Researcher: Which surface of the target does this antibody Fv cover? The target is a bacterial DUF2442 domain-containing protein.

Target sequence: MLHVTFASHLGGHRLHLCFNDGTAGDIDLATNLDGPIFEPLRNVEYFANFDLSGPTLEWPNGADFAPEYLRDLVLDSASVTHADG

Starting Fv: VH: QVQLQQSGAELARPGASVKLSCKASGYNVLLQPMQWLKQRPGQGLEWIGAIVLYHGITKFTQKFKDKATLTADKSSTTAYMQLSSLASEDSAVYYCARISGGVVFGGYWGQGTTLTVSS VL: QAVVTQESALTTSPGETVTLTCRSSTGAVTKRNFVNWVQEKPDHLFTGLIGGTSNREPGVPARFSGSLIGDKAALIITGAQTEDEAIYFCALQYNQLWVFGGGTKLTVL

Modelled complex:
Amino acid sequence: MLHVTFASHLGGHRLHLCFNDGTAGDIDLATNLDGPIFEPLRNVEYFANFDLSGPTLEWPNGADFAPEYLRDLVLDSASVTHADG
Amino acid sequence: QVQLQQSGAELARPGASVKLSCKASGYNVLLQPMQWLKQRPGQGLEWIGAIVLYHGITKFTQKFKDKATLTADKSSTTAYMQLSSLASEDSAVYYCARISGGVVFGGYWGQGTTLTVSS
Amino acid sequence: QAVVTQESALTTSPGETVTLTCRSSTGAVTKRNFVNWVQEKPDHLFTGLIGGTSNREPGVPARFSGSLIGDKAALIITGAQTEDEAIYFCALQYNQLWVFGGGTKLTVL
């Protein structure tokens, strides 16, 4: 079962994430906050107030992301960064 | 293969500071948290905190927030733990450790650094 | 502040099934605590066994299993062997911070 094992706020809507499958890296969720439940997360101070009490990130209003979705974002960001070479 | 090599044994006097190191090599060592643990003689393990070497991001148990400082040199893939205001209760073996196979305190452990604080 | 409690010592015999437990002072242990089990053998040889309550690290013998039993986490050794004589620690995560139990010394006679 995929879990987020470590999460830390990097500023803005950026996070450092680690997973139990060994995947780790940074994501930026600024463009992934569509919908009413995610609107409070657009405020950076609110966004930084996530919790990791279960398998993924959760915010006080109950917003969350599937662990698989977050891992795919990490992998896509690494791919974009590497494409420069 | 991940390998963690810790610095050698330390002898210090009360009130001093010491800086311990953990050099990492292998896969993904800059992005996975490096865990730090303490084991006093005849006592169990205590988790001190963790550092992500690439960012310098740290997390600490409340007990160690004012005792330990975690830093890193990402170019040498080395994590450092400075212990301040040393007292006899700081005498212990200190370990660095890293996730392996989905186990946070898995198969990647440093060999330990023994710190002795004596008057 | 959470306290994690383990049996201080247990004795078993080769071939027997033994269960080590891990209790949280804050309530029932759940999957949200991401229980880890660590084995310490002489001369400070540490090996991770179980993470996320029940996930065995590759290379760890199948006789080791992890689960939740009642309000506690459990490490079960099915068919204990003499080389399993060791100290076993559990660790529980609380909001990304870890607390270790005091360890269980397992004797296999």

Modeller: It covers a face of beta strands, including target F6, S8, H16, C18 and D26, and the neighboring loops around N20, G22 and L52. All structures and binding outcomes here are computed predictions, not measurements. HC and LC mark the antibody's heavy and light chains, each numbered sequentially rather than by an antibody scheme.

Researcher: What does HC L31→Y do in CDR-H1?

Modeller: The leucine rests against target H16 and A24, with a backbone hydrogen bond to H16. The calculation disfavors tyrosine, so the starting Fv remains the working design. The ring keeps the H16 contacts but trades A24 for target T81 and H82, suggesting that it fits poorly where leucine sits.

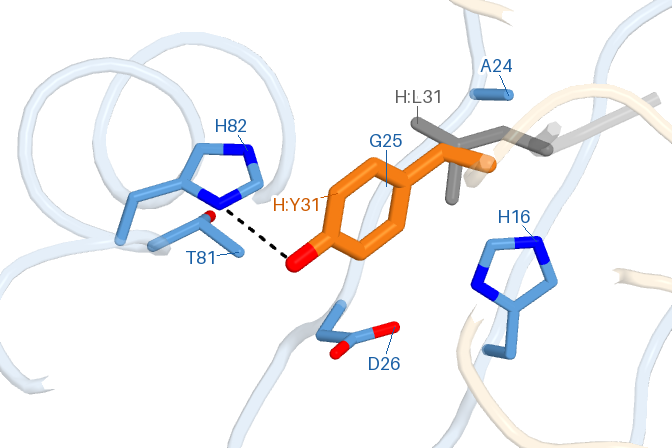
HC L31→Y near target H16, A24, T81 and H82, with the old side chain gray, the new one orange and target residues blue. Throughout, dashed lines are the polar contacts of just the one model drawn; the text counts only contacts that most of the models share.

Researcher: How about HC N28→D + HC Y54→R?

Modeller: HC N28 hydrogen-bonds to the backbone of target G22, while HC Y54, in CDR-H2, has no consistent contact. This variant is favored and becomes the working design. The arginine forms a salt bridge with target D26, the aspartate only grazes G22, and the pose shifts, with LC F34 leaving target G54. The new charge pair is a plausible cause, though neither substitution is tested alone.

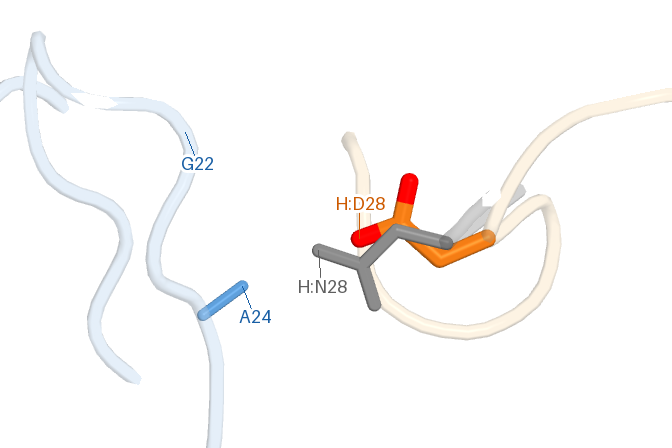
HC N28→D beside target G22 and A24.

Researcher: What happens with HC I57→A + HC G102→A?

Modeller: HC I57, in CDR-H2, lies against target S8 and L10, and HC G102, in CDR-H3, just brushes target N20. The pair is strongly disfavored and is dropped. The alanines hardly reach S8 and N20 respectively, although HC H55 gains packing against target D26. Either lost packing at HC 57 or lost glycine flexibility could be responsible.

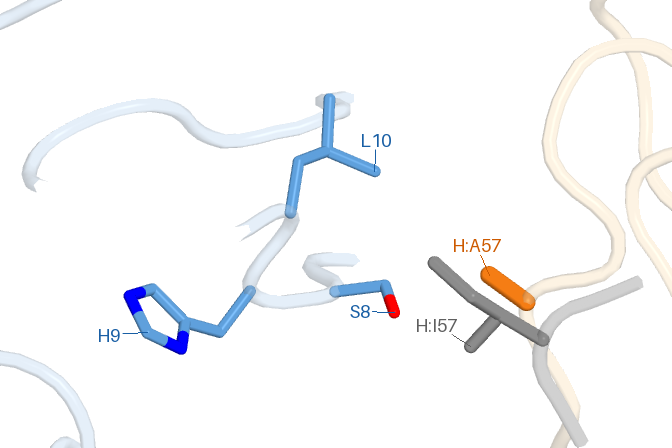
HC I57→A with target S8, H9 and L10.

Researcher: And HC G101→Y?

Modeller: This CDR-H3 glycine makes only glancing contact with target N20. The calculation favors tyrosine, which joins the working design. Its ring settles against target T5 and N20. LC R32 also gains hydrogen bonds to the backbone of target L52 and G54, and LC F34 now meets N20. The ring probably fills space that glycine leaves empty and may help seat the light chain.

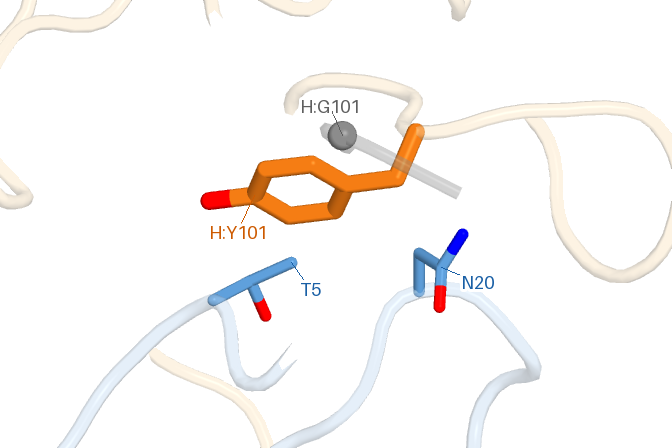
HC G101→Y next to target T5 and N20.

Researcher: What comes of HC F105→Y?

Modeller: The phenylalanine, also in CDR-H3, sits against target G22. The calculation has no real preference, so phenylalanine stays. Tyrosine only skims G22, which suggests that this contact contributes little.

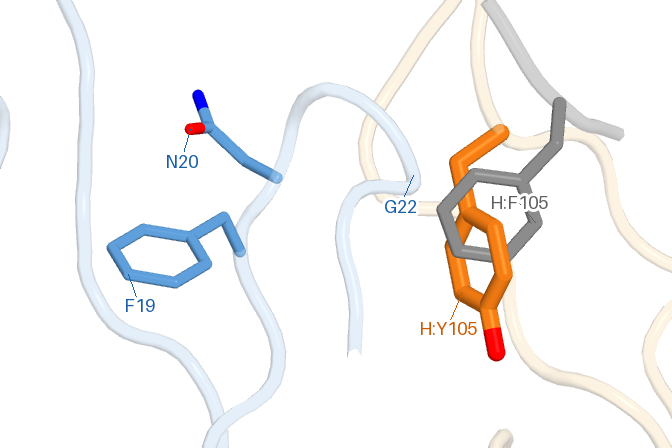
HC F105→Y near target F19, N20 and G22.

Researcher: How does HC D28→T + HC P33→L fare?

Modeller: HC D28 lightly touches target G22 and A24, while HC P33 nestles against target F6 and C18. This variant is heavily disfavored and set aside. No reliable pose emerges, so there are no new contacts to interpret. Proline may both shape CDR-H1 and fit that nonpolar patch, but the two effects cannot be separated.

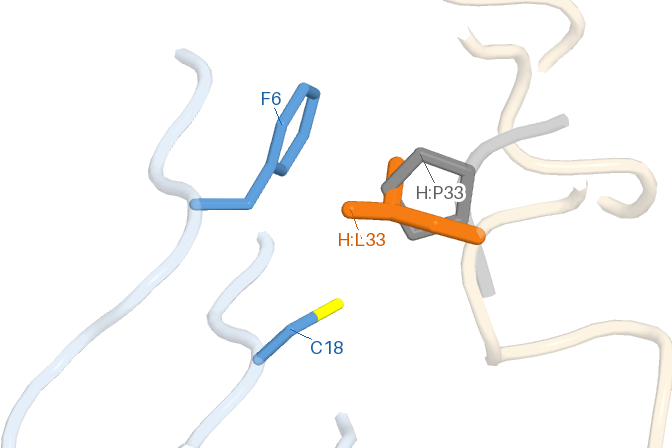
HC P33→L with target F6 and C18.

Researcher: What about HC L31→I?

Modeller: Leucine still contacts target H16 and A24 and bonds to H16 through its backbone. The result is essentially unchanged, and leucine is retained. Isoleucine reproduces all those contacts, so the site seems indifferent to where this side chain branches.

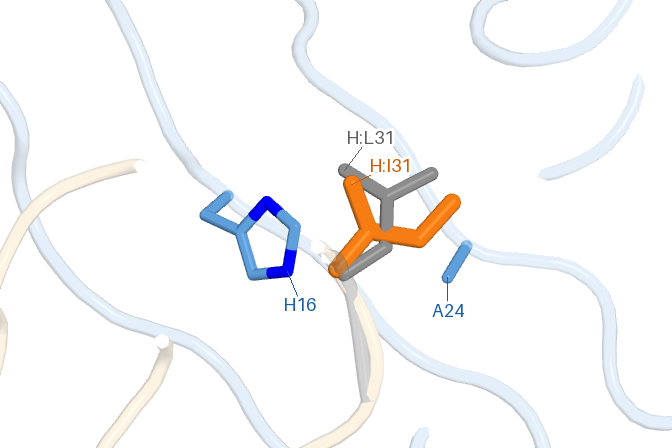
HC L31→I beside target H16 and A24.

Researcher: On the light chain, what does LC R32→Q do?

Modeller: This CDR-L1 arginine lies against target H3 and G54 and hydrogen-bonds to the backbone of L52 and G54. Glutamine comes out about level and is not adopted. It keeps the packing without those bonds, and LC Q93 loses its bond to the backbone of target T5. These bonds apparently add little overall, perhaps because water can replace them.

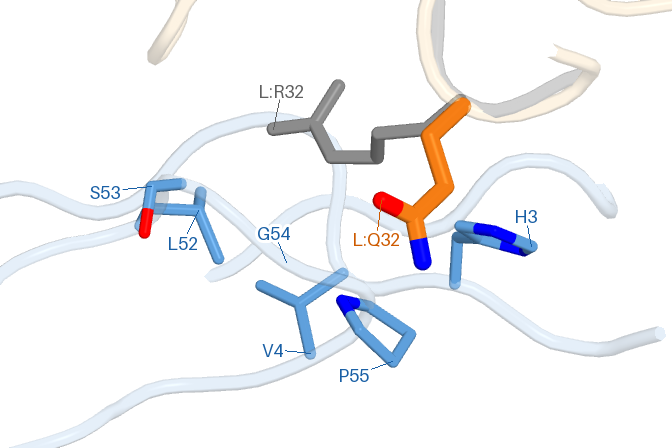
LC R32→Q among target H3, L52, S53 and G54.

Researcher: And HC D28→S?

Modeller: The aspartate is only just in reach of target G22 and A24. Serine is disfavored by the calculation, so aspartate stays. The serine has no lasting target contact, but so small a contact change hardly explains the result. Charge or loop conformation may be involved.

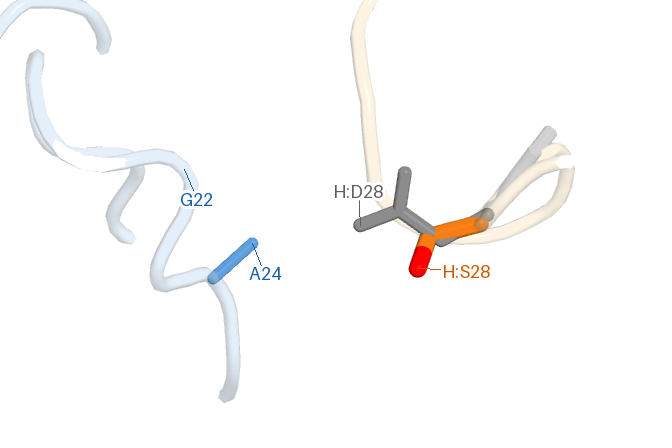
HC D28→S near target G22 and A24.

Researcher: What follows from HC Y101→L + LC F34→Y?

Modeller: HC Y101 covers target T5 and N20, and LC F34, in CDR-L1, touches both of those and H3. The calculation disfavors this pair by a wide margin, and neither is kept. Both new residues hold T5 but lose N20. The tyrosine stays against H3 and adds a hydrogen bond to it, while LC Q93 loses its T5 bond. Uncovering N20 may be the cost, though neither substitution can be singled out.

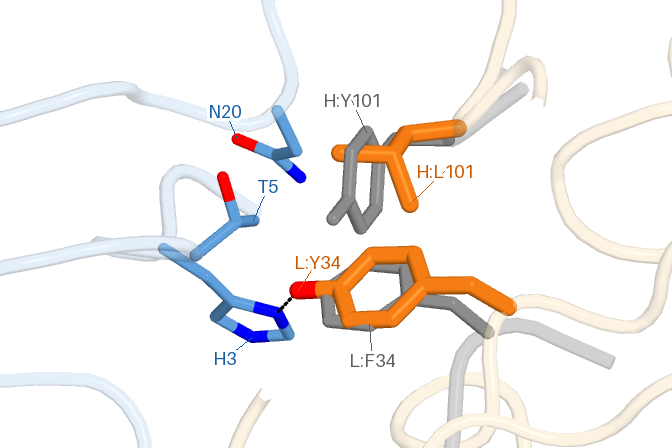
LC F34→Y and HC Y101→L around target H3, T5 and N20.

Researcher: How about HC D28→E + HC Y101→H?

Modeller: The aspartate grazes target G22 and A24, and the tyrosine lies over target T5 and N20. This variant is neither favored nor disfavored, leaving the working design as it is. Glutamate reaches target T81, and histidine keeps both T5 and N20. Preserving an acid and a flat ring may be enough, although opposing effects could also cancel.

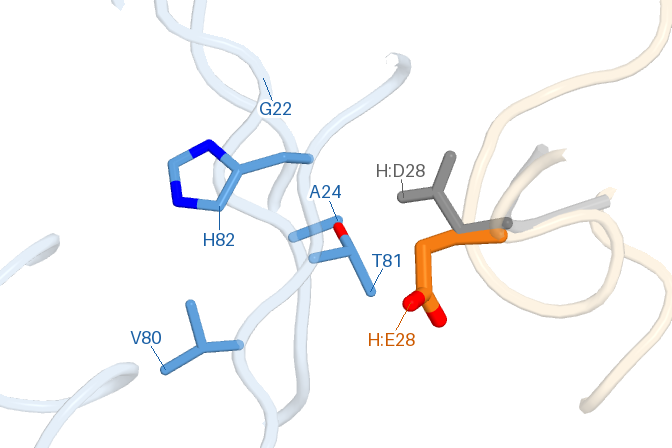
HC D28→E with target G22, A24 and T81.

Researcher: What does the calculation make of HC Q32→M + HC P33→V?

Modeller: HC Q32 hydrogen-bonds to the backbone of target G22, and HC P33 meets target F6 and C18. The variant is strongly disfavored and goes no further. Its placement on the target is too uncertain to describe. Both variants that replace this proline end that way, which implicates it, but methionine also lacks glutamine's hydrogen-bonding amide.

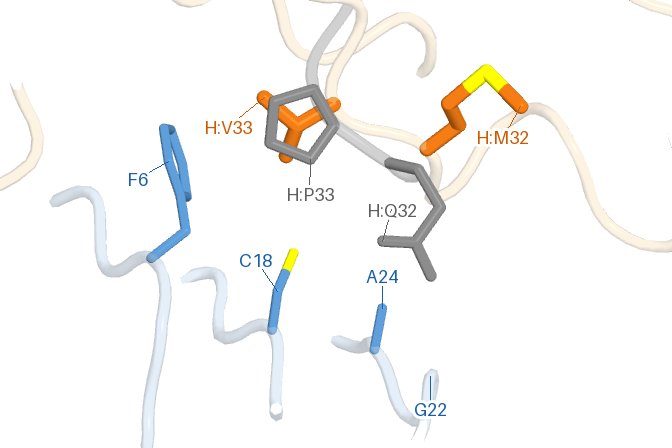
HC P33→V and HC Q32→M near target F6, C18 and G22.

Researcher: In CDR-H2, what about HC H55→F + HC K59→L?

Modeller: HC H55 rests on target L10 and H16 and hydrogen-bonds to D26. HC K59 lies along target F6 and bonds to the backbone of A7. The calculation sharply disfavors the pair, so both originals remain. Phenylalanine touches all three of histidine's partners but cannot make its bond, while leucine loses A7 and scarcely meets F6. Placing a nonpolar ring against the D26 carboxylate may be costly, as may the losses at HC 59.

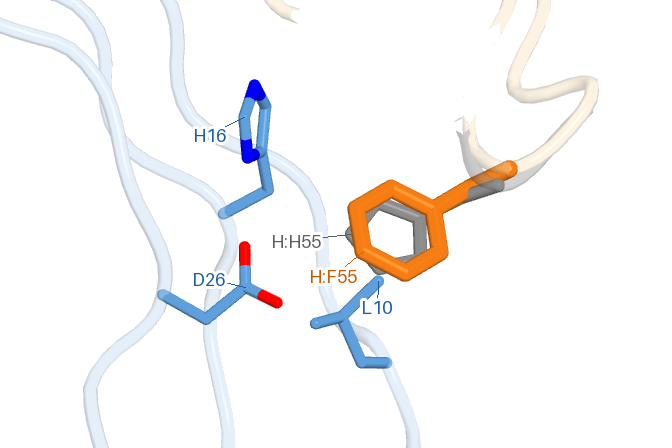
HC H55→F beside target L10, H16 and D26.

Researcher: And LC R32→N?

Modeller: The arginine contacts target H3 and G54, with bonds to the L52 and G54 backbone. The prediction hardly moves, and arginine stays. Asparagine makes just a hydrogen bond to H3, and the bond from LC Q93 to target T5 disappears again. As with glutamine, arginine's charge and reach appear dispensable.

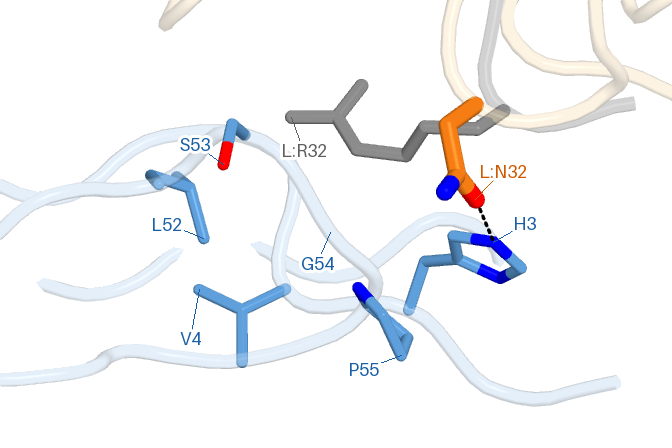
LC R32→N near target H3, L52, S53 and G54.

Researcher: Where does HC L31→R + HC I57→V land?

Modeller: The leucine touches target H16 and A24, and the isoleucine touches target S8 and L10. The variant roughly ties with the working design and is not carried forward. Arginine preserves leucine's contacts, including the backbone bond, probably using its flexible hydrocarbon stem for packing. Valine keeps S8 but loses L10, and HC F105 leaves target G22, so neither lost contact seems essential.

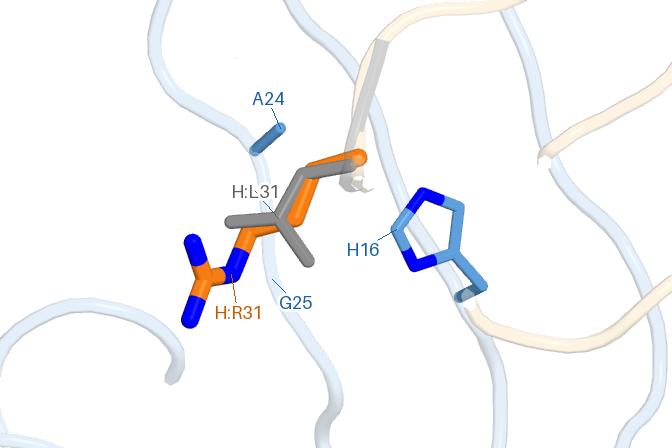
HC L31→R with target H16, A24 and G25.

Researcher: What does HC I57→T do?

Modeller: Isoleucine presents a purely nonpolar side chain to target S8 and L10. Threonine is favored by the calculation and enters the working design. It gives up L10 but stays against S8 and hydrogen-bonds to it. Threonine is shaped much like valine, so the likely advantage is a hydroxyl that partners the polar serine.

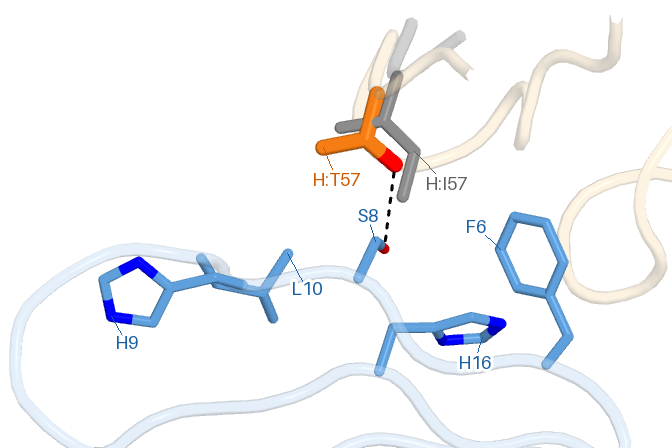
HC I57→T near target F6, S8 and L10.

Researcher: How about HC K59→M?

Modeller: The lysine contacts target F6 and bonds to the backbone of A7. The calculation is indifferent, so lysine is kept. Methionine only brushes both residues, suggesting that those contacts are expendable. That shifts suspicion in the earlier pair toward HC H55→F, although methionine is not leucine and the inference is indirect.

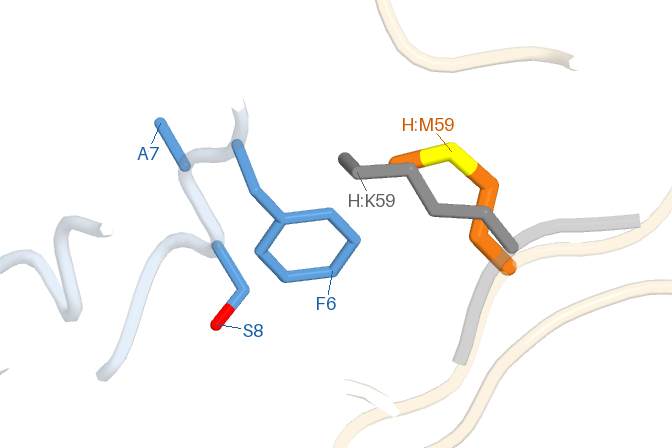
HC K59→M beside target F6, A7 and S8.

Researcher: And HC Y101→F?

Modeller: The tyrosine rests against target T5 and N20. Phenylalanine fares about equally, and tyrosine remains. Both contacts persist, and LC R32 picks up packing against target H3. The ring therefore seems to matter more than its hydroxyl.

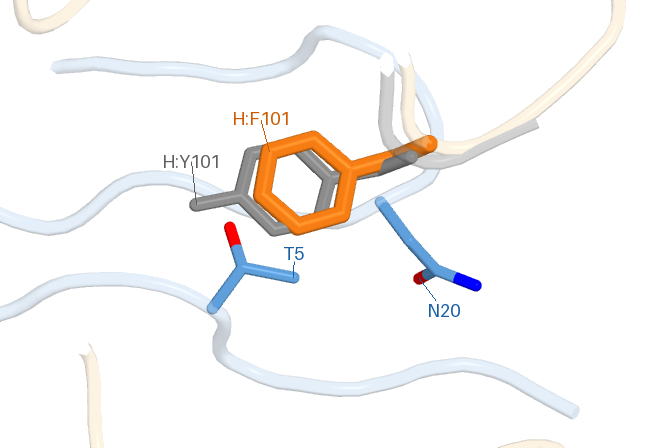
HC Y101→F with target T5 and N20.

Researcher: Which design is best overall?

Modeller: It carries HC N28→D + HC Y54→R + HC I57→T + HC G101→Y. The calculation strongly favors it over the starting Fv, and its interface is predicted with confidence.

Final Fv: VH: QVQLQQSGAELARPGASVKLSCKASGYDVLLQPMQWLKQRPGQGLEWIGAIVLRHGTTKFTQKFKDKATLTADKSSTTAYMQLSSLASEDSAVYYCARISYGVVFGGYWGQGTTLTVSS VL: QAVVTQESALTTSPGETVTLTCRSSTGAVTKRNFVNWVQEKPDHLFTGLIGGTSNREPGVPARFSGSLIGDKAALIITGAQTEDEAIYFCALQYNQLWVFGGGTKLTVL

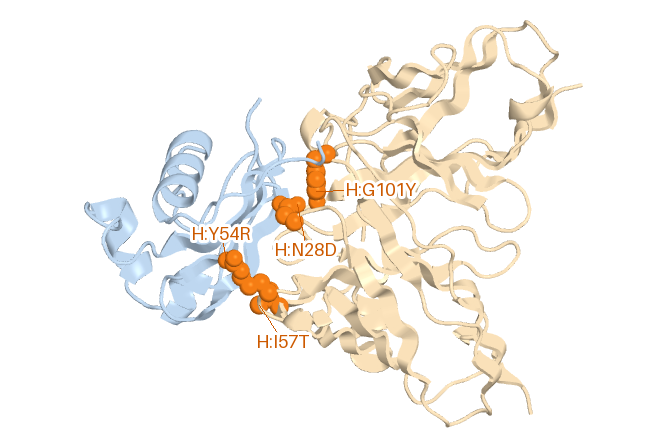
The whole final complex, with the target pale blue, the binder pale orange and side chains that differ from the start as orange spheres.

Researcher: What does this target want from a binder?

Modeller: On the strands, the predictions favor compact packing with polar partners beside it. HC P33 and HC V52 cover target F6, while a small hydroxyl-bearing side chain at HC 57 suits target S8. Target D26 takes a salt bridge from HC R54 and a hydrogen bond from HC H55, though the evidence for each comes from paired substitutions. HC 31 accepts leucine, isoleucine or apparently arginine against target H16 and A24.

Over target T5 and N20, the predictions favor a flat ring at HC 101, alongside LC F34. They also lean toward an acid at HC 28, for reasons the contacts leave unclear. HC Q32 and LC Q93, N95 and Q96 bond to the target's backbone, but none is tested alone. LC 32, HC 59 and HC 105 tolerate the single substitutions tried.

The choices to avoid are tyrosine at HC 31 and serine at HC 28. Paired variants also argue against replacing HC P33, making HC 55 and 59 both nonpolar, putting alanine at both HC 57 and 102, or combining leucine at HC 101 with tyrosine at LC 34.